Editing a nanobody against a NUDIX hydrolase

The target is a NUDIX hydrolase from Gammaproteobacteria.

Target sequence: MKNLSMAVVVKQGKVLVQNRYRRGKGMVFEFPGGSVDSGESGEQAAIRELWEETGLNGLKVLGNHTAKNSYGGEISSYGGEISYVV

Starting nanobody, numbered sequentially along the chain: QVQLVESGGGLVQAGGSLRLSCAASGYTSSIYIRGWFRQAPGKEREGVAAMLIRFGSALYADSVKGRFTISRDKGKNTVYLQMDSLKPEDTATYYCAAIVLPGFRQLSLHWGQGTQVTVSS

Predicted complex (target, then binder):
Amino acid sequence: MKNLSMAVVVKQGKVLVQNRYRRGKGMVFEFPGGSVDSGESGEQAAIRELWEETGLNGLKVLGNHTAKNSYGGEISSYGGEISYVV
Amino acid sequence: QVQLVESGGGLVQAGGSLRLSCAASGYTSSIYIRGWFRQAPGKEREGVAAMLIRFGSALYADSVKGRFTISRDKGKNTVYLQMDSLKPEDTATYYCAAIVLPGFRQLSLHWGQGTQVTVSS
């Protein structure tokens, strides 16, 4: 069972996306995210993946959504706004 | 494919109101976020409002908070932008947008054709 999490970051009416290369697809747009690690929540994973992939932190989570993935796990998303770390 | 069609634009005097509509058709079941952007001549397109469909949340640019409201009709794939207390600075072409997320993190962005809003003093 493999749980996945992603961050949906909104600021000033804009949504943060990454432009990433994927073998067989070329450049694609993606939300920050990845697998939920052992001992961490989906929210913690979304925050961690956001930091790892973009360097942003301070996400104030305003909502979440969960669905099933094709491997019997869950896909979760955590949406909100960032506050800058001073 | 997702198609978006805006309507409801027009000419209005300052202080007035308009309601924009954005109808979605095609593969709408994977629409994750609906939004409104605007672009005035000679300026960059800016975000106005976003509805995080799966979260049930709405977010706004600071310049429109308290004046504009995004909403949707759950029985139809239509979102609305209610624009109150309009100012000449709100004059722009308004575009609706949708983020489609069929699986995990990989997304596509879709735009409507735009509808003109002109606010006269």

Every structure and outcome here is computed, and none is measured.

1. Q: The binder's Y32, in CDR1, touches target F31 and hydrogen-bonds to S77. Is Y32F expected to keep, gain or lose binding?
A: It is likely to keep it. F32 meets target V8 and F31 without the hydrogen bond, so the hydroxyl seems dispensable. The starting sequence remains the working design.

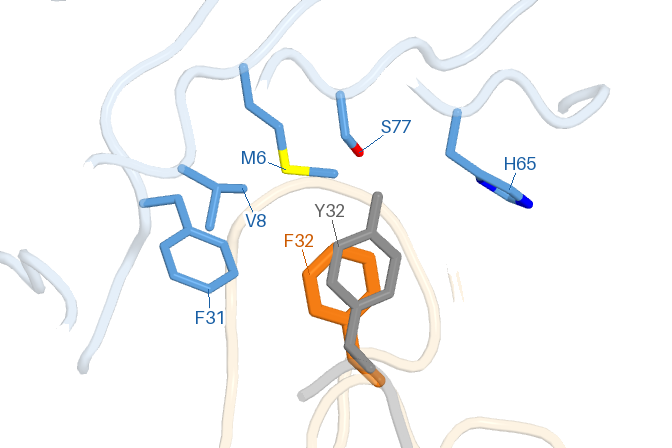
Y32F near target V8, F31 and S77, with the old side chain gray, the new one orange and target residues blue. Only one of the repeated predictions is pictured each time, with dashes for its possible hydrogen bonds; the text goes by what most predictions agree on, which may be fewer bonds.

2. Q: Y32I removes the ring that lies against target F31, along with the bond to S77. Does predicted binding drop?
A: No, it holds steady. I32 still touches F31, and binder A61 now reaches target Q12. A nonaromatic, greasy side chain apparently suffices, but the edit is not kept.

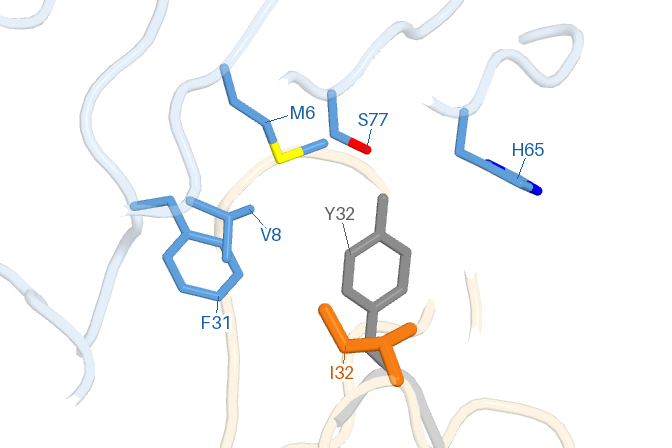
Y32I beside target V8, F31 and S77.

3. Q: In CDR3, I99 touches target V15 and F31, while L107 rests on V17, F29, E30 and F31. Do I99M and L107I make the binder stick better?
A: No, predicted binding stays roughly where it was. M99 keeps the same partners, and I107 loses only E30, retaining a backbone hydrogen bond to F29. These swaps probably preserve the hydrophobic fit. Neither is kept.

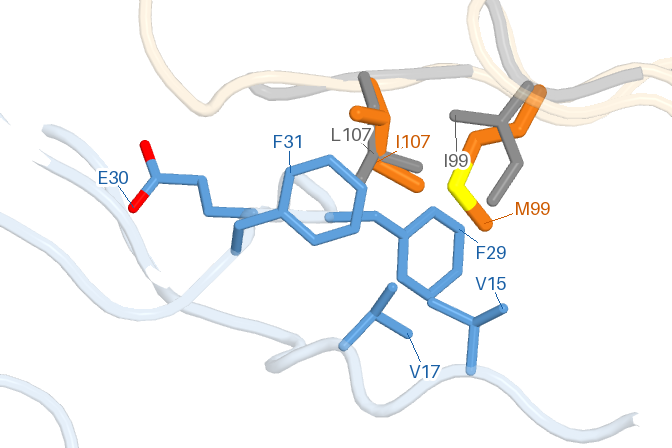
I99M and L107I with target V15, V17, F29 and F31.

4. Q: What is the predicted effect of I99H and L107V, at those same positions over target V15, V17 and F29 to F31?
A: Positive, and both enter the working design. H99 touches only V15, while the smaller V107 keeps all of leucine's contacts. Elsewhere, binder L59 and A61 gain target L62 and Q12, and binder R105 loses P32. The nanobody may settle slightly differently, though neither edit can be credited alone.

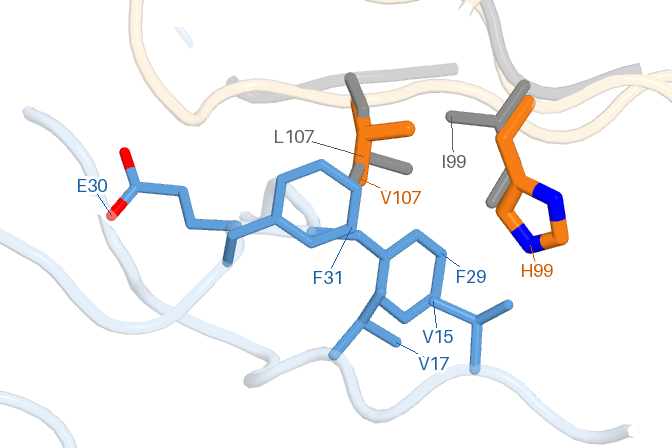
I99H and L107V with target V15, V17, F29 and F31.

5. Q: CDR3's F104 sits among target L4, S5, M6, G34 and I75. Would F104M make binding worse or better?
A: Far worse, by prediction, with no reliable placement on the target. Methionine is hydrophobic too, so the site probably needs the broad, rigid ring.

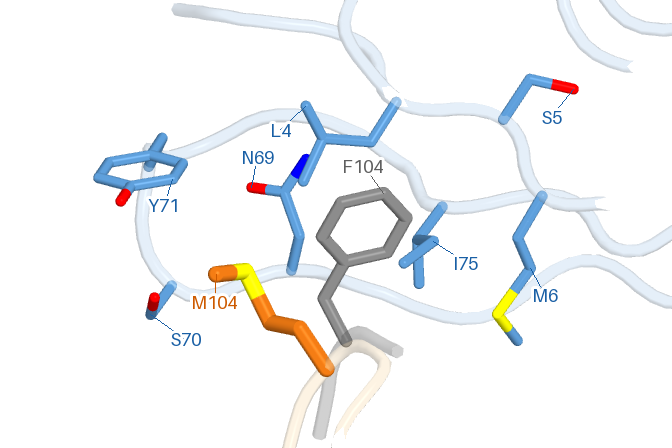
F104M near target L4, S5, M6 and I75.

6. Q: Binder Y32 now hydrogen-bonds to target H65 and S77, and CDR3's L101 touches M6 and F31. Is binding impaired by Y32N with L101I?
A: Yes, severely in the prediction, which settles on no clear complex. Asparagine may be too polar for its surroundings, or isoleucine's branch may fit poorly.

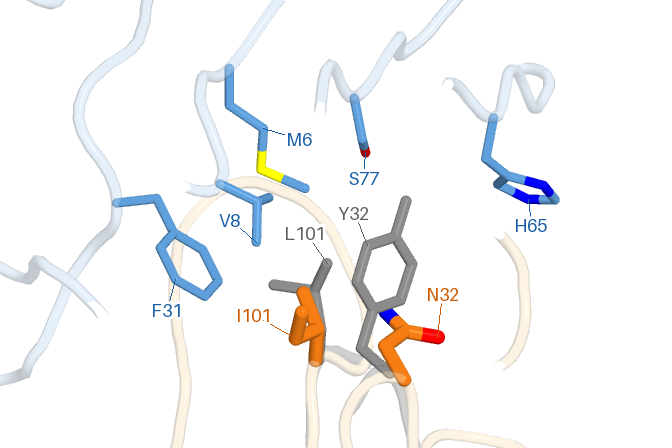
Y32N and L101I around target M6, F31, H65 and S77.

7. Q: CDR1's I33 contacts target V15, and CDR2's A50 just grazes V10 and G13. Should I33L with A50V keep, gain or lose binding?
A: The pair is predicted to lose a great deal, leaving no dependable binding position. Both positions stay hydrophobic, which suggests a problem of shape or crowding at one or both.

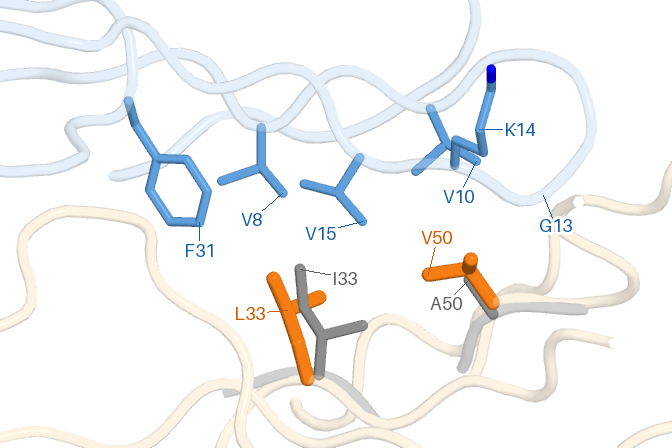
I33L and A50V, overlaid on the earlier pose, near target V10, G13 and V15.

8. Q: Binder V107 lies on target V17, F29, E30 and F31, with its backbone bonded to F29. Does binding drop with V107M?
A: Yes, predicted binding drops steeply, and the docking becomes uncertain. Leucine, isoleucine and valine have all been accommodated, so the site may prefer a compact, branched side chain to a long, flexible one.

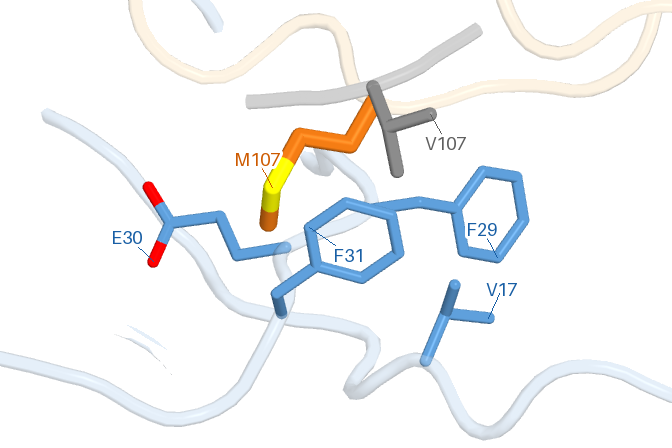
V107M, overlaid on the earlier pose, with target V17, F29, E30 and F31.

9. Q: In CDR2, A50 skims target V10 and G13, while F55 nestles among V8, G63 to H65 and S77 to G79. Do A50L and F55H help the binder stick?
A: No, they make predicted binding much worse, and no convincing complex forms. Leucine could crowd the interface, or the smaller, polar histidine could fill phenylalanine's place badly.

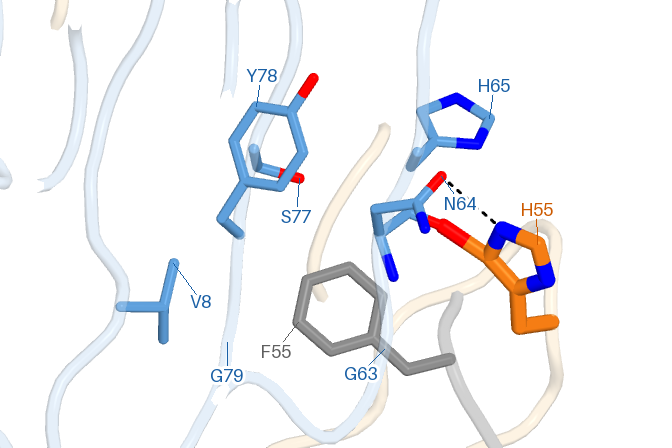
F55H among target V8, G63 to H65 and S77 to G79.

10. Q: Binder I33 touches target V15, and F104 occupies the site around M6. CDR3's Q106 hydrogen-bonds to target K25 and contacts V28 and E30. What is the effect of I33L, F104I and Q106V?
A: Strongly negative in the model, with no trustworthy pose. Losing the F104 ring is a plausible cause, given trial 5, though the other edits may contribute.

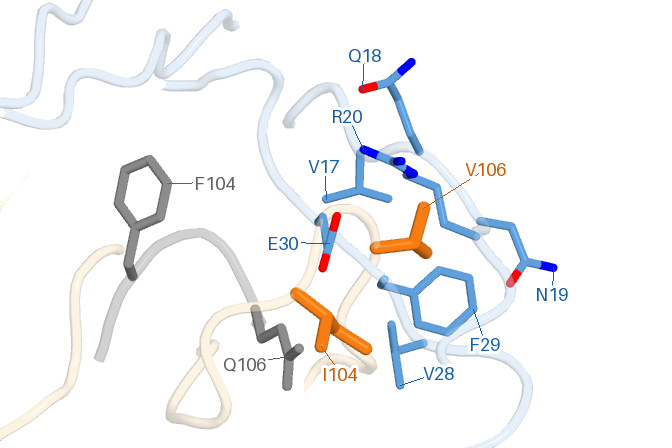
F104I and Q106V, overlaid on the earlier pose, with target R20, V28 and E30.

11. Q: CDR2's S57 only brushes target L62. Would S57I make binding worse or better?
A: Better, as predicted, and it joins the working design. I57 rests against L62, probably covering hydrophobic surface that the small, polar serine leaves exposed.

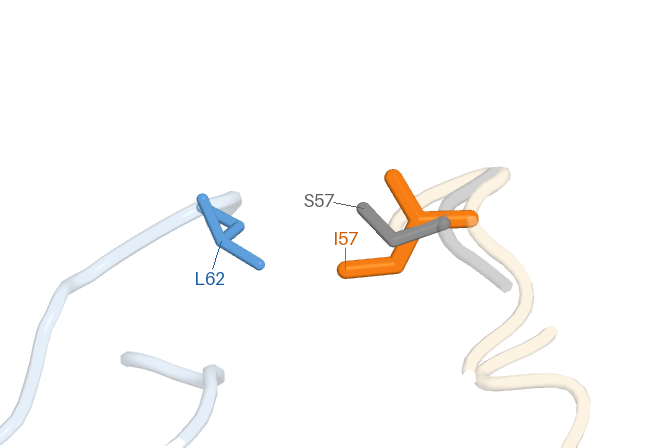
S57I beside target L62.

12. Q: Binder F55 fills the site between target V8, H65 and G79, while CDR3's L109 has no consistent partner. Is binding impaired by F55W with L109P?
A: Yes, predicted binding is badly impaired. W55 hydrogen-bonds to the backbone of target N64 but loses Y78, and P109 touches F29. Binder Y32 and I33 gain contacts, while binder L52 and F104 lose target V10 and G33. The contacts don't settle the cause, though tryptophan's bulk or proline's stiff backbone could distort the fit.

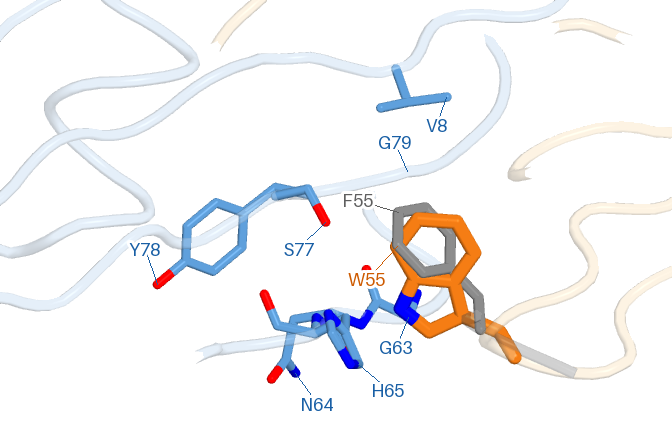
F55W among target V8, N64, H65 and Y78.

13. Q: Binder A50 barely reaches target V10 and G13, and F104 contacts L4 to M6, G33, G34 and I75. Do A50V and F104L keep, gain or lose binding?
A: They are predicted to lose heavily, with no well-defined complex. Leucine probably cannot replace the flat ring, although A50V also appeared in trial 7 and remains a suspect.

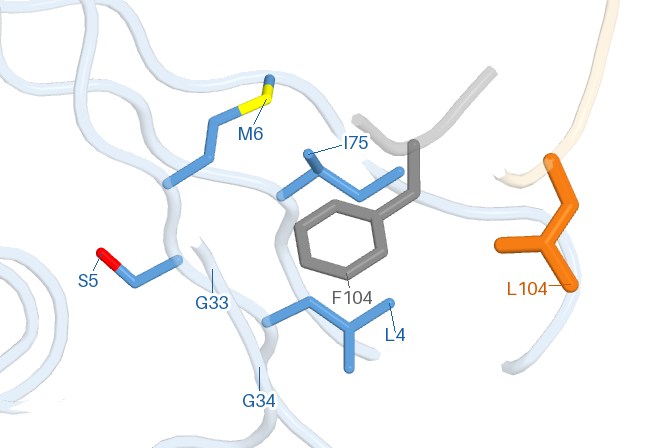
F104L, overlaid on the earlier pose, near target L4, M6, G34 and I75.

14. Q: In CDR3, L101 touches target M6 and F31, F104 sits by L4 to M6, and V107 covers V17, F29 and F31. Does binding drop with L101F, F104L and V107I?
A: Yes, sharply in the prediction. F101 meets target M6 and I75, but L104 leaves its site and only grazes S70, and I107 trades V17 for E30. Binder R105 loses its backbone-to-backbone bond with target F31 and its salt bridge to E53. A ring at 101 apparently cannot make up for the one missing at 104.

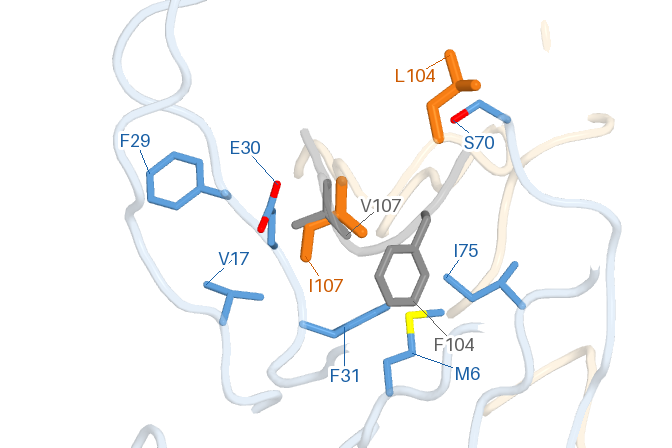
F104L and V107I with target M6, F29, F31 and S70.

15. Q: Binder Y32 hydrogen-bonds to target H65 and S77, I33 touches V15, and Q106 rests on V28. Do Y32M, I33V and Q106R make the binder stick better?
A: Yes, predicted binding improves, and the working design takes all three. M32 exchanges the hydrogen bonds for contact with target F31, V33 keeps V15, and R106 keeps V28 despite the like charge of nearby K25. Hydrophobic packing at 32 may help, but the contacts don't clearly explain the gain or single out an edit.

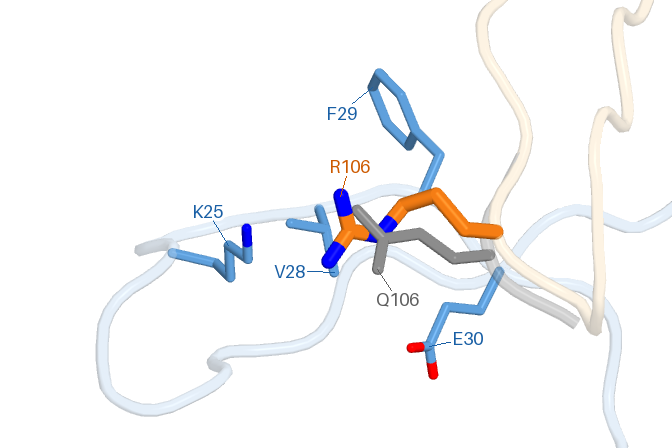
Q106R near target K25, V28 and E30.

16. Q: CDR2's L52 lies against target V8 and V10. What is the predicted effect of L52Q?
A: Very negative, with no credible docking. Those valine side chains offer no hydrogen-bond partners, so burying a polar amide against them is probably costly.

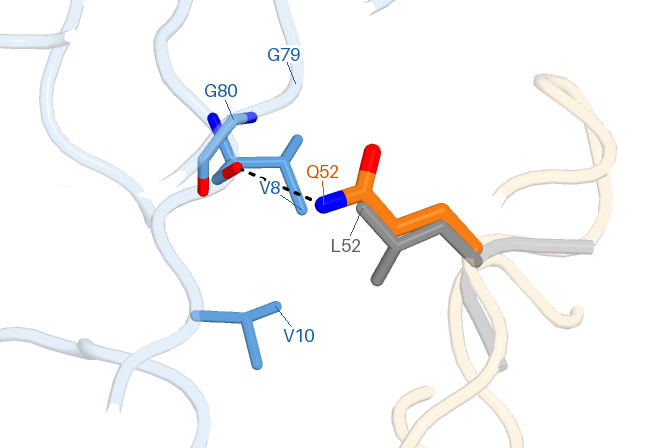
L52Q beside target V8 and V10.

17. Q: Binder A50 now touches target V10, F55 sits between V8, H65 and G79, and H99 contacts V15. Would A50P, F55Y and H99T make binding worse or better?
A: Much worse, in the prediction, and the binder's placement is unresolved. Proline could disturb its strand, tyrosine's hydroxyl may lack room, or threonine may cover V15 poorly.

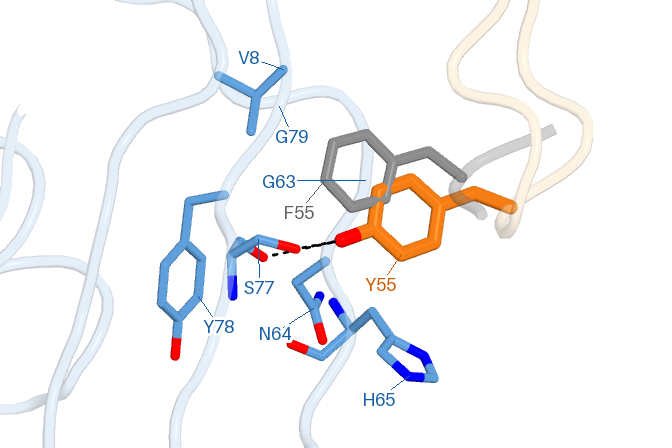
F55Y among target V8, H65, S77 and G79.

The best design comes from trial 15 and carries Y32M, I33V, S57I, H99 in place of I99, Q106R and L107V. It is predicted to bind far better than the start, with a confidently modelled interface.

Final sequence: QVQLVESGGGLVQAGGSLRLSCAASGYTSSIMVRGWFRQAPGKEREGVAAMLIRFGIALYADSVKGRFTISRDKGKNTVYLQMDSLKPEDTATYYCAAHVLPGFRRVSLHWGQGTQVTVSS

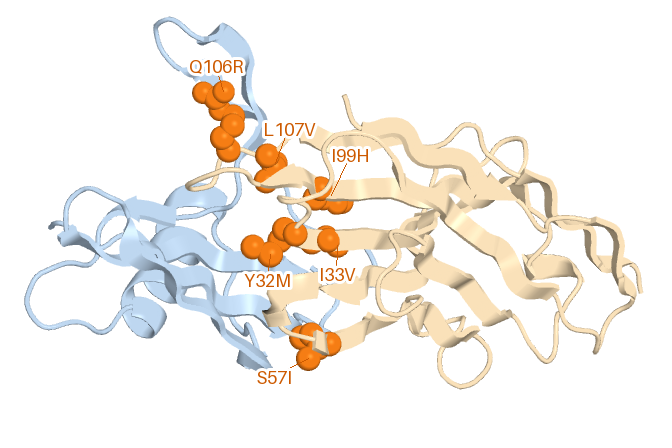
The final complex, with the target pale blue, the binder pale orange and side chains that differ from the start as orange spheres.

The predictions favor a binder that covers this target's hydrophobic strand residues with closely fitted side chains. In CDR3, that means phenylalanine at 104 for the site around target M6, leucine at 101, and a compact, branched residue at 107, over target V17 and F29. Binder R105, never edited, supplies salt bridges to target E30 and E53 and a backbone bond to F31.

In CDR2, they favor leucine at 52 against target V8 and V10, phenylalanine at 55 near H65, and isoleucine at 57 against L62. Binder positions 32 and 99 are more forgiving: 32 accepts several hydrophobic side chains, and 99 accepts isoleucine, methionine or histidine.

The clearest things to avoid are losing the ring at 104, methionine at 107 and a polar amide at 52. Replacing A50 or F55, or using leucine at 33, also goes with much weaker predicted binding, though always alongside other edits.